# Reshaping an antibody interface with a ricin B lectin domain protein

The target was a ricin B lectin domain-containing protein from Clavulina sp. PMI_390, possibly a single domain of it: MKDGSAADGNPIILSTINTSRSQAWTFTPTLLFDPDIAPFFFLTHYDTGTVADLSPDSKNVVGGNKGASPTQIWTTEVVNKSQNLYYIRNVTRDTYLSINGSPNGTNPLLSTTNKQAWEVQPNANDGQLVRIYYPLSNFLIDLAASDSRPGAAIIVNSTQSPGLNQQWKIEAAT

The starting binder was an antibody Fv: VH: QVQLQQSGAELMKPGASVKISCKATGYTFTDYSMAWVKQRPGHGLEWIGEIDPDNGETNYNEKFKGKATFTADTSSNTAYMQLSSLTSEDSAVYYCARMDRKDKNYDYWGQGTTLTVSS VL: DIQMTQTTSSLSASLGDRVTISCRASQDIEFKLNWYQQKPDGTVKLLIYYARFLESGVPSRFSGSGSGTDYSLTISNLEQEDIATYFCQQVKSLPSTFGGGTKLEIK

Computed backbone of the complex, before any changes:
Amino acid sequence: MKDGSAADGNPIILSTINTSRSQAWTFTPTLLFDPDIAPFFFLTHYDTGTVADLSPDSKNVVGGNKGASPTQIWTTEVVNKSQNLYYIRNVTRDTYLSINGSPNGTNPLLSTTNKQAWEVQPNANDGQLVRIYYPLSNFLIDLAASDSRPGAAIIVNSTQSPGLNQQWKIEAAT
Amino acid sequence: QVQLQQSGAELMKPGASVKISCKATGYTFTDYSMAWVKQRPGHGLEWIGEIDPDNGETNYNEKFKGKATFTADTSSNTAYMQLSSLTSEDSAVYYCARMDRKDKNYDYWGQGTTLTVSS
Amino acid sequence: DIQMTQTTSSLSASLGDRVTISCRASQDIEFKLNWYQQKPDGTVKLLIYYARFLESGVPSRFSGSGSGTDYSLTISNLEQEDIATYFCQQVKSLPSTFGGGTKLEIK
């Protein structure tokens, strides 16, 4: 007898929605990922509104209040556009999103001179949101615990559903 | 209080050399680079180059290679620029400016040193 | 080399006005642009770095905007002490280069 975890309809609906291509033309996008339209951008965490920033030594990627520092502007370099593969560069430091070694579910997200490709995938149910994957894996960029405080850890973690802390908005820096 | 104090005005003859000093106080001298800038009426501001006093590393604008030589003395917290083989085109105001190496902004400037080269 | 152009060399305005000073780069400089104020006595002060960030101690009536090749400095509510020449500087690549300056005068 259960529980309403599911409210069974919800988990099933979420899973179906997350994997379905049936929503290809039902969109009301305001800011979709398109490097030709938004060449410089914030990586804004959907739920908290904080953005991807650098730690004071510029080595770690952490959450920050939007507009608080010059290290919050990112750009892409195309690796393979049809596969949504990009290098993601911090504009002010000329360093790239990366991890040390293989993804393990707790890797700190770093910004280093090592160019590492990331797979940017739109959320099928909300065209404003993306998940950013380590390629060919179910590991992605994650704001740990949805922590909205400046300095909050950003890591590479396994995919979660609904995974609100793993969803990002590409907001044009104009 | 960060302060950059430059040496005084110079009146020089063509062919001579001059050494302009920039004494830094109020911060750790080796934590920042020092930039040098030339200002003439009609030519605006020109970047001459920069020196990292921590390791002695320099970058020169190609236009000033052979003209300008930078040094830094960490025991006196003073940066120097030597200008050689002076001509009337070297007549200008010269500034030193502290440069944040990460952000590349020039957050403090010296008062300027006027150099006049005349025959 | 990246050229920086300030097409307006001189600008007259009244106290309390809002003025905008433009700066154009010969190529995309990715927000790597500083604004400086040079007072008539030669004193130079950093106002804005990375095109938009106000230096500590600079009045909030100063602001920066722009992207790519086109950037602007805006001064709202112009005050007497704002009489100066304003320079932009790109720091994207060496050699670093400055705009020609815009001299601001009060009518």
């Amino acid at each position: 007898m259960k529980d309403g975890s599911a409210a069974d309809g919800n988990p099933i609906i979420l899973s179906t929605i997350n994997t379905s291509r049936s929503q290809a033309w039902t969109f009301t996008p305001t800011l979709l990922f398109d490097p030709d339209i938004a060449p410089f951008f914030f990586l804004t965490h959907y739920d908290t509104g904080t953005v991807a920033d650098l730690s004071p030594d510029s080595k770690n990627v952490v959450g920050g209040n939007k507009g608080a520092s010059p290290t919050q502007i990112w750009t892409t370099e195309v690796v393979n556009k049809s596969q949504n593969l990009y290098y993601i560069r911090n504009v002010t430091r000329d360093t790239y999103l990366s991890i040390n070694g293989s993804p393990n579910g707790t890797n700190p997200l770093l910004s280093t001179t090592n160019k590492q490709a990331w797979e940017v995938q739109p959320n099928a149910n909300d065209g404003q949101l993306v998940r950013i994957y380590y390629p060919l894996s179910n590991f992605l960029i994650d704001l740990a615990a949805s922590d909205s405080r400046p300095g909050a850890a950003i890591i590479v973690n396994s995919t979660q559903s609904p995974g609100l802390n793993q969803q990002w908005k590409i907001e044009a820096a104009t | 209080q960060v302060q950059l104090q430059q040496s005084g005005a110079e009146l020089m003859k063509p062919g001579a050399s001059v050494k302009i000093s920039c004494k830094a106080t109020g911060y750790t001298f080796t934590d920042y680079s020092m930039a040098w800038v030339k200002q003439r009426p009609g030519h605006g501001l020109e970047w001459i180059g920069e020196i990292d006093p921590d390791n002695g590393e320099t970058n020169y604008n190609e236009k000033f290679k052979g003209k300008a030589t930078f040094t830094a003395d960490t025991s006196s917290n003073t940066a120097y620029m030597q200008l050689s083989s002076l001509t009337s085109e070297d007549s200008a105001v010269y500034y030193c400016a502290r440069m944040d190496r990460k952000d590349k902004n020039y957050d403090y400037w010296g008062q300027g040193t006027t150099l006049t080269v005349s025959s | 080399d990246i050229q920086m152009t300030q097409t307006t060399s001189s600008l007259s305005a009244s106290l309390g006005d809002r003025v905008t000073i433009s700066c154009r780069a010969s190529q995309d400089i990715e927000f790597k642009l500083n604004w400086y104020q040079q007072k008539p006595d030669g004193t130079v002060k950093l106002l804005i770095y990375y095109a938009r960030f106000l230096e500590s101690g600079v009045p909030s009536r100063f602001s920066g905007s722009g992207s790519g090749t086109d950037y602007s400095l805006t001064i709202s509510n112009l005050e007497q002490e704002d009489i100066a020449t304003y320079f932009c500087q790109q720091v994207k690549s060496l050699p670093s280069t400055f705009g020609g300056g815009t001299k601001l005068e009060i009518k």

The site consisted mostly of loops. It offered nonpolar surface at Phe40, Ile73, Val91, Ala173 and the helical Pro70, alongside charges at Arg89, Arg93 and Asp94. The antibody met it mainly through CDR-L1 and CDR-L2, with a salt bridge from CDR-H3.

Antibody residues carry the prefix H: or L: and are numbered sequentially along each chain; target residues have no prefix. Each design was made from, and compared with, the best one so far, called the incumbent. All structures and binding effects here were inferred by computation rather than observed.

## Design 1: L:E30A + L:K32G + L:R52T + L:F53T

In CDR-L1, L:Glu30 formed a salt bridge with Arg89 and lay against Phe40 and Val91. L:Lys32 paired with Asp94 and hydrogen-bonded to the Val91 backbone. In CDR-L2, L:Arg52 bonded to the Thr174 backbone, and L:Phe53 covered Ser69 and Pro70.

As far as predicted binding went, the combination was strongly detrimental. No reliable binding arrangement emerged. Removing complementary charges and shrinking large side chains probably left too little to hold the site, although no single replacement could be blamed.

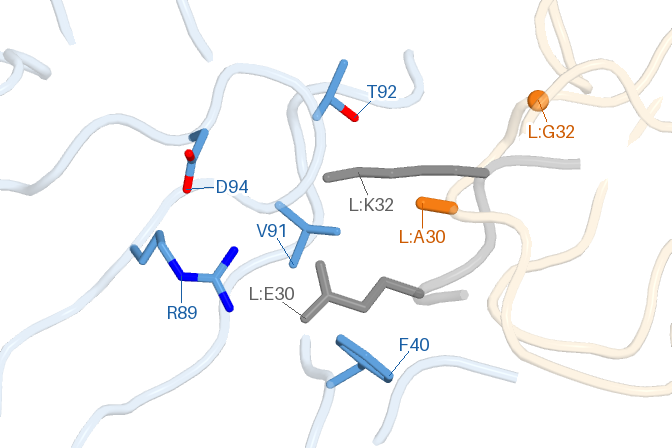
L:E30A and L:K32G beside Phe40, Arg89, Val91 and Asp94, with old side chains in gray, new ones in orange and target residues in blue. In every panel, a dashed line is a polar contact in that particular model; the text goes by what most predictions agree on, which may be fewer bonds.

## Design 2: H:K102L + L:F31I + L:R52W + L:F53W

H:Lys102, in CDR-H3, only grazed Pro56, Asp57, Thr92 and Arg93. L:Phe31, in CDR-L1, touched Phe40, Ile73 and Ala173, while L:Arg52 met Thr174 and L:Phe53 met Ser69 and Pro70.

The computed call was that binding went up, and this design became the incumbent. H:Leu102 lay along Arg93 and made a backbone hydrogen bond to it, and L:Ile31 settled against Phe40 and Val91. L:Trp52 gave up the hydrogen bond to Thr174 but covered Ile73, Ala173 and Thr174. L:Trp53 kept the phenylalanine's contacts, reached Ile73 and hydrogen-bonded to the Gly67 backbone.

Broader nonpolar burial plausibly helped, as might removing a positive charge near Arg93. The credit belonged to the set as a whole.

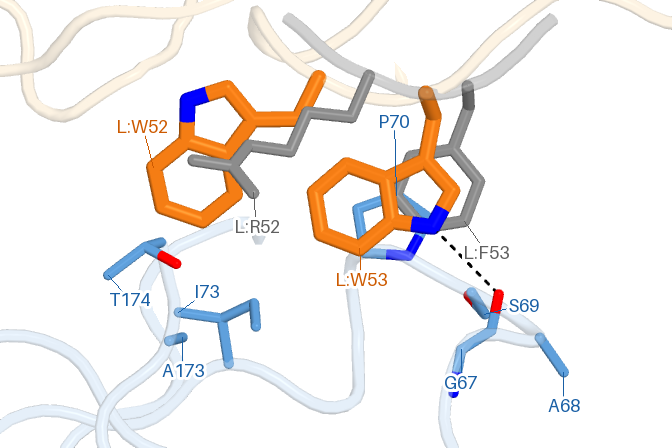
L:F53W and L:R52W beside Gly67, Ser69, Pro70, Ile73, Ala173 and Thr174.

## Design 3: L:W53Q

L:Trp53 spanned Ser69, Pro70 and Ile73 while bonding to Gly67. Glutamine was predicted to impair binding, so the incumbent stood.

L:Gln53 touched only Pro70, and a new contact between L:Ile31 and Ile73 did not compensate. Glutamine can donate a hydrogen bond, but it apparently lacked the broad, rigid surface that suited this patch.

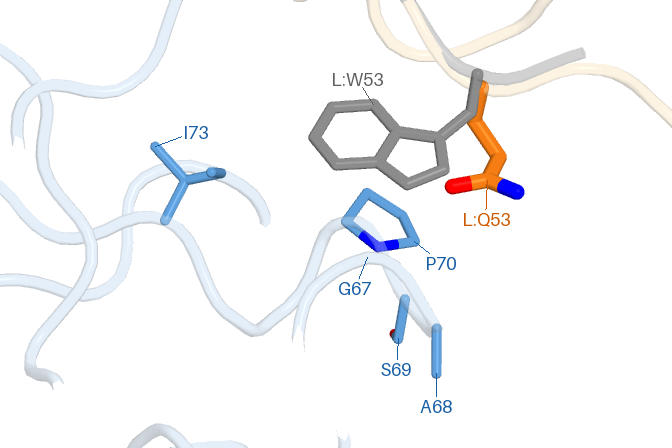
L:W53Q beside Gly67, Ser69, Pro70 and Ile73.

## Design 4: H:M99Q

H:Met99, in CDR-H3, had no persistent contact with the target. Its replacement was computed to be neutral for binding and was not kept. Glutamine also stayed clear of the target, which probably explained why the added polarity mattered little.

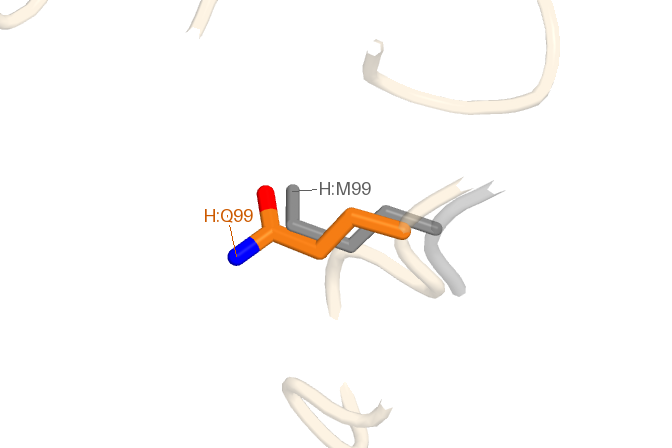
H:M99Q, with no target residue near enough to show.

## Design 5: H:M34I

H:Met34 lay in CDR-H1, outside the interface. The predicted verdict on this variant was inconsequential, and the incumbent remained. Isoleucine preserved the nonpolar character and likewise made no lasting target contact.

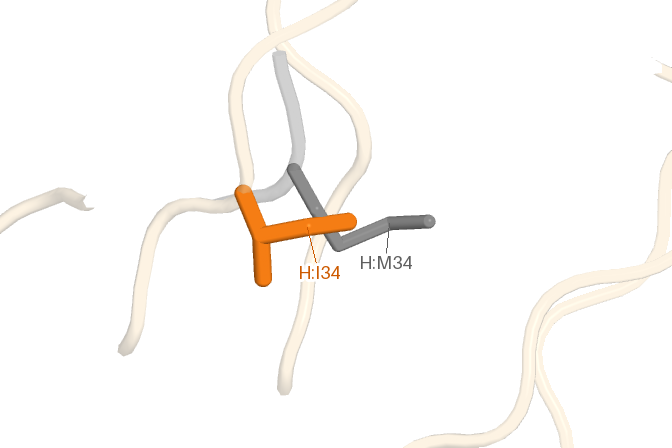
H:M34I, with no target residue in range.

## Design 6: H:L102Y + H:D103S + L:I31L + L:Y49L

H:Leu102 lay along Arg93, and H:Asp103 formed a salt bridge with it. L:Ile31 touched Phe40 and Val91, and the framework residue L:Tyr49 rested on Pro70.

For modelled binding, these replacements were highly detrimental and were discarded. The antibody could not be placed on the target with confidence. Serine cannot balance an arginine's charge, so losing the salt bridge was a plausible cause, though the other changes may have contributed.

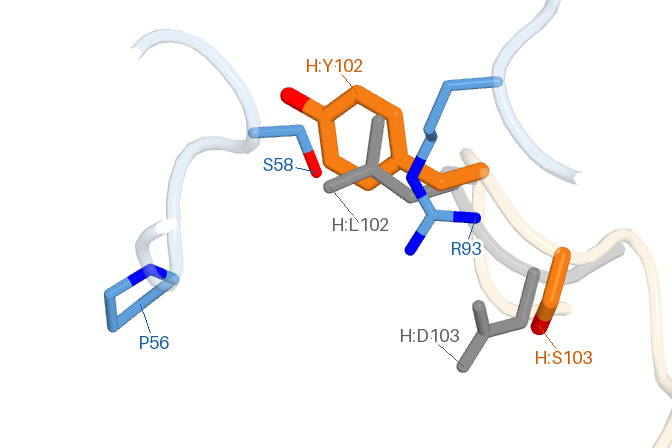
H:L102Y and H:D103S, overlaid on the incumbent's pose, beside Pro56, Ser58 and Arg93.

## Design 7: L:V91I

L:Val91, in CDR-L3, did not regularly touch the target. Predicted binding rose with isoleucine, and the variant became the new incumbent.

L:Ile91 made no stable target contact either, so the contacts did not explain the gain. The extra methylene group might have supported neighboring loops, but that was conjecture.

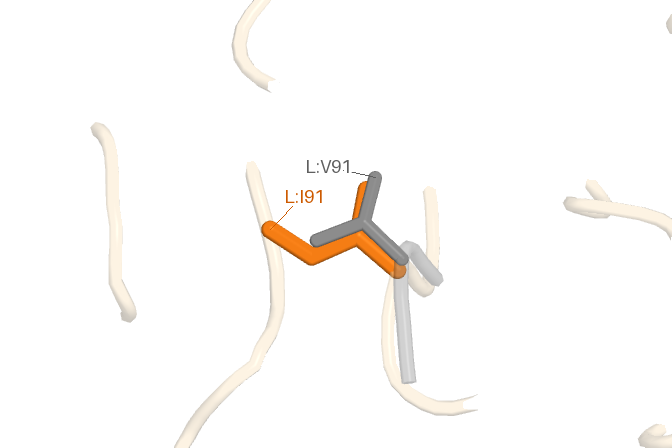
L:V91I, with no target residue close enough to appear.

## Design 8: L:Y49N

L:Tyr49 placed its ring against Pro70. Asparagine was expected to make essentially no difference to binding and was not adopted.

L:Asn49 only brushed Pro70, and L:Lys32 lost its hydrogen bond to the Val91 backbone. Both interactions seemed dispensable here, perhaps in part because L:Tyr50 and L:Trp53 also covered the proline.

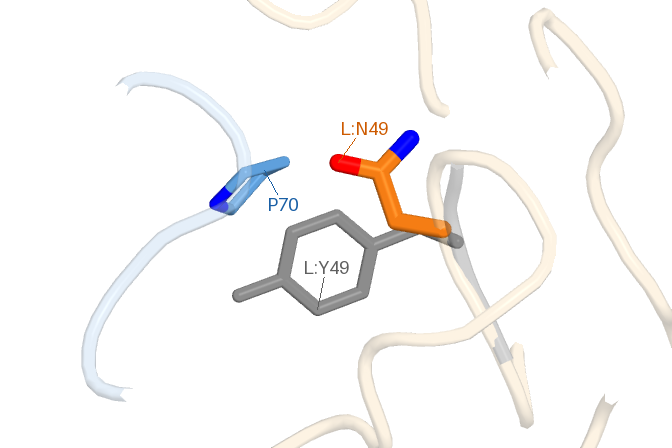
L:Y49N beside Pro70.

## Design 9: L:W53Q

This replacement returned, now in the presence of L:Ile91, with L:Trp53 still contacting Gly67, Ser69, Pro70 and Ile73. It was unfavorable for predicted binding, and tryptophan stayed.

This time glutamine touched Ser69 as well as Pro70, but it again missed Ile73 and the Gly67 hydrogen bond. The agreement between backgrounds suggested that the tryptophan's longer reach mattered.

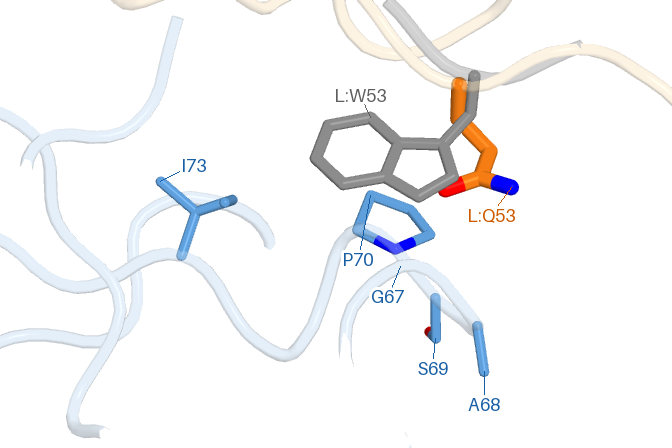
L:W53Q near Gly67, Ser69, Pro70 and Ile73.

## Design 10: H:D103S + L:Y49I + L:Y50L + L:W53I

H:Asp103 paired with Arg93, while L:Tyr49, L:Tyr50 and L:Trp53 gathered around Pro70. L:Tyr50, in CDR-L2, also lay against Thr92 and hydrogen-bonded to its backbone.

The computed verdict was severely detrimental, and the variant was dropped. No dependable complex was obtained. The aliphatic replacements remained hydrophobic but offered neither flat rings nor side-chain hydrogen bonds. Their effect could not be separated from the loss of the aspartate's charge.

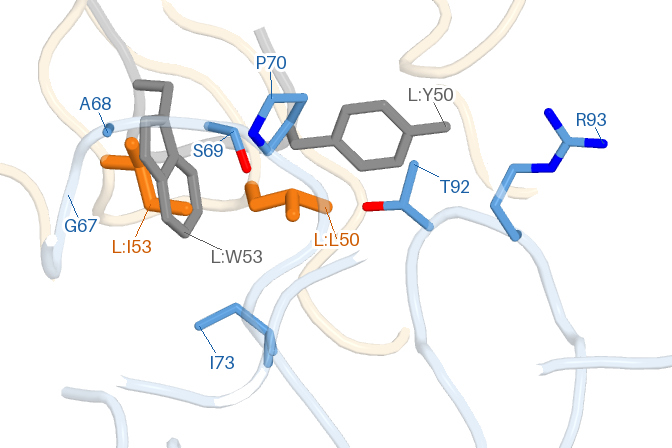
L:W53I and L:Y50L beside Gly67, Ser69, Pro70, Ile73, Thr92 and Arg93.

## Design 11: H:L102I

H:Leu102 engaged Arg93 through both packing and a backbone hydrogen bond. As far as predicted binding was concerned, its isomer was detrimental, and leucine was retained.

H:Ile102 still touched Arg93, but the hydrogen bond disappeared, as did the one between L:Tyr50 and Thr92. Isoleucine branches closer to the backbone and may have shifted the local fit enough to disturb both.

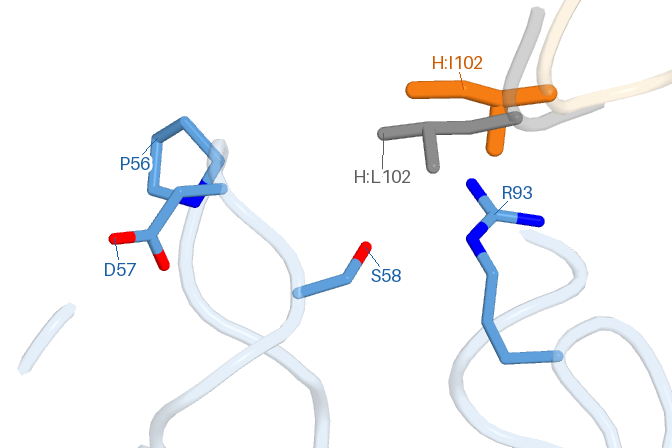
H:L102I beside Pro56, Asp57, Ser58 and Arg93.

## Design 12: H:L102I + L:K32T + L:Y49N + L:W53Q

H:Leu102 contacted Arg93, L:Lys32 engaged Asp94 and Val91, L:Tyr49 touched Pro70, and L:Trp53 stretched from Gly67 to Ile73.

The prediction was that binding fell sharply, leaving the incumbent in place. The model gave no trustworthy orientation. H:L102I and L:W53Q had each been predicted to weaken binding alone, and threonine could not reproduce the lysine's salt bridge, so the losses probably accumulated.

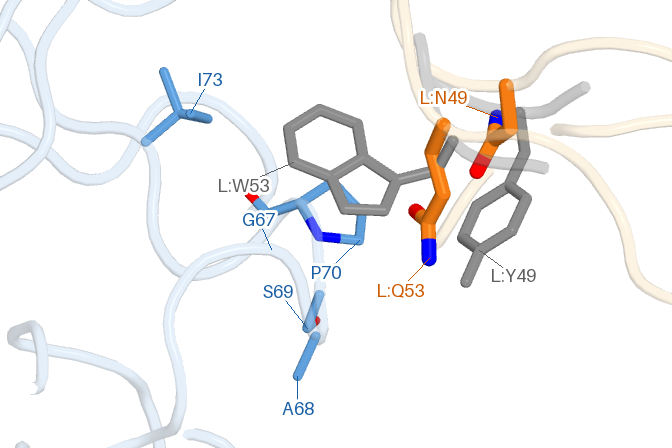
L:W53Q and L:Y49N beside Gly67, Ser69, Pro70 and Ile73.

## Design 13: H:L102S + L:I31L + L:Y50V + L:W52F

H:Leu102 met Arg93, and L:Ile31 now touched Phe40, Ile73 and Val91. L:Tyr50 engaged Pro70 and Thr92, and L:Trp52 covered Ile73, Ala173 and Thr174.

Together the replacements were predicted to impair binding greatly, and none was kept. H:Ser102 preserved the backbone hydrogen bond but lost the packing, and L:Leu31 touched only Phe40. L:Val50 stayed against Pro70 and Thr92 without the hydrogen bond, while L:Phe52 no longer reached Ile73. The interface appeared to have thinned in several places at once.

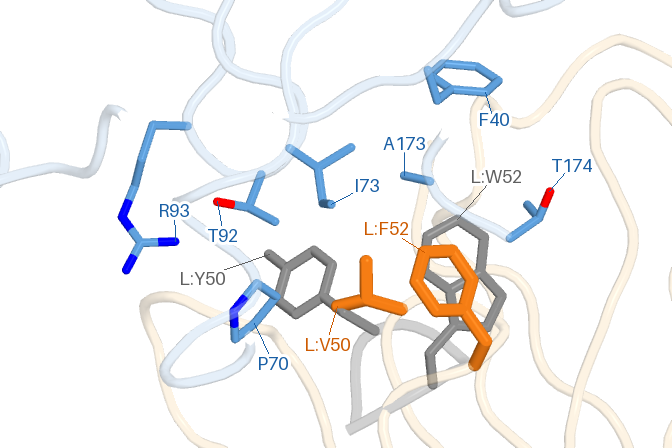
L:Y50V and L:W52F beside Phe40, Pro70, Ile73, Thr92, Ala173 and Thr174.

## Design 14: L:W53V

L:Trp53 bonded to Gly67 and covered Ser69, Pro70 and Ile73. Valine was very unfavorable for computed binding and was rejected.

L:Val53 reached only Pro70, and a new contact between L:Ser67 and Phe40 did not make up the difference. Hydrophobicity alone seemed insufficient here: the short side chain could neither span the patch nor donate a hydrogen bond.

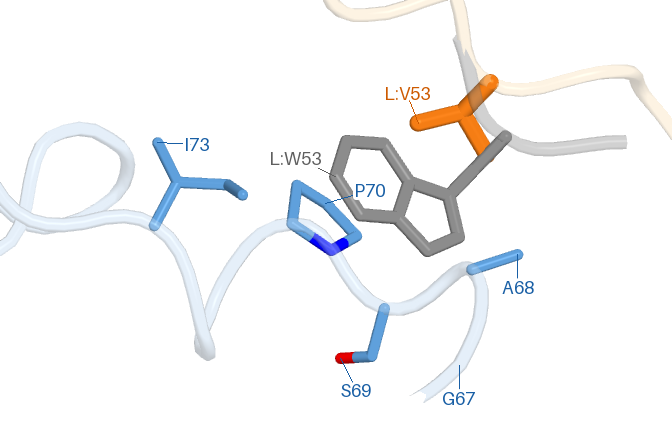
L:W53V beside Gly67, Ser69, Pro70 and Ile73.

## Design 15: H:L102Y + L:Y50F + L:W52F + L:W53L

H:Leu102, L:Tyr50 and L:Trp53 combined packing with hydrogen bonds to Arg93, Thr92 and Gly67, respectively. L:Trp52 lay over Ile73, Ala173 and Thr174.

The modelled verdict was detrimental, and the incumbent held. H:Tyr102 and L:Phe50 maintained their packing but lost the hydrogen bonds, and L:Leu53 touched only Pro70. L:Phe52 kept the tryptophan's contacts, and L:Ser67 gained one with Phe40. Lost hydrogen bonds and reduced coverage at L:53 were the likely costs, though neither was isolated.

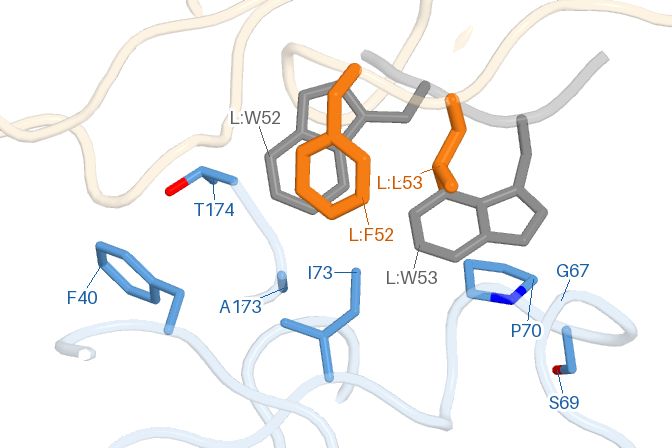
L:W53L and L:W52F beside Phe40, Gly67, Ser69, Pro70, Ile73, Ala173 and Thr174.

## Design 16: H:R101K

H:Arg101, in CDR-H3, had no consistent target partner. Predicted binding was flat with lysine, so arginine remained. The replacement conserved the charge and also stayed out of the interface.

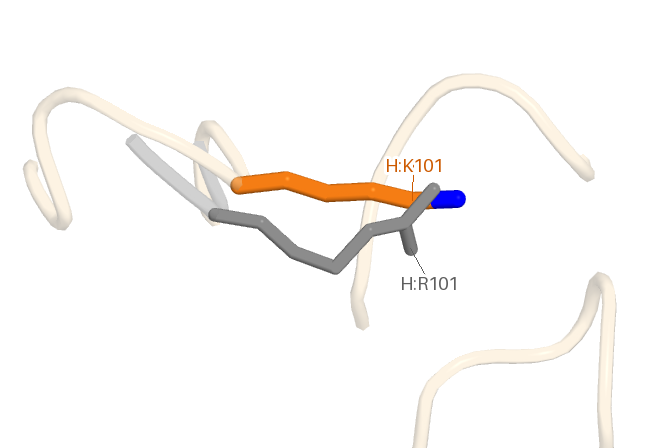
H:R101K, with no target residue nearby to draw.

## The resulting antibody

Design 7 was the best overall, carrying H:K102L + L:F31I + L:R52W + L:F53W + L:V91I. Its interface was modelled with confidence, and it was predicted to bind far better than the starting antibody.

Its sequence was: VH: QVQLQQSGAELMKPGASVKISCKATGYTFTDYSMAWVKQRPGHGLEWIGEIDPDNGETNYNEKFKGKATFTADTSSNTAYMQLSSLTSEDSAVYYCARMDRLDKNYDYWGQGTTLTVSS VL: DIQMTQTTSSLSASLGDRVTISCRASQDIEIKLNWYQQKPDGTVKLLIYYAWWLESGVPSRFSGSGSGTDYSLTISNLEQEDIATYFCQQIKSLPSTFGGGTKLEIK

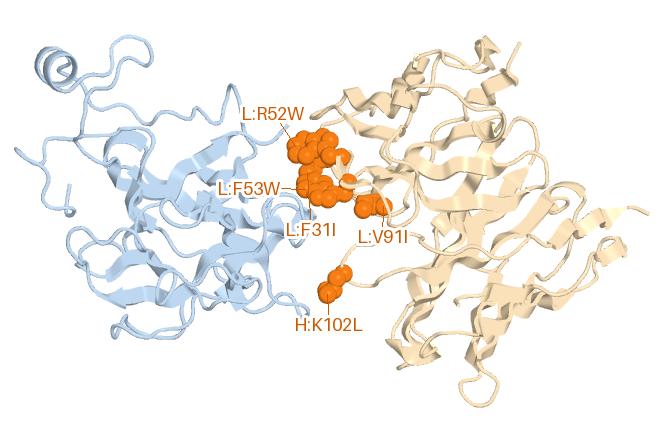
The whole final complex, with the target in pale blue, the antibody in pale orange and the side chains that differ from the start as orange spheres.

## What the target wants from a binder

The predictions favored large aromatic side chains in CDR-L2. The evidence was clearest for tryptophan at L:53, which covered Ser69, Pro70 and Ile73 while bonding to the Gly67 backbone. L:Tyr50 similarly joined packing to a hydrogen bond at Thr92, and L:Trp52 and L:Ile31 covered the nonpolar surface around Ile73, though these were never changed alone.

At Arg93, the predictions favored leucine at H:102, the only residue tried that was seen to provide both packing and the backbone hydrogen bond. They also supported keeping H:Asp103 opposite Arg93, L:Glu30 opposite Arg89 and L:Lys32 opposite Asp94. Every design that removed one of these charges lost a reliable pose, but each carried other replacements too.

Outside the contacts, isoleucine was preferred at L:91 for no evident reason. The replacements tried singly at H:34, H:99, H:101 and L:49 changed little. The predictions argued against smaller side chains at L:53, isoleucine at H:102, and stripping several rings or salt bridges at once.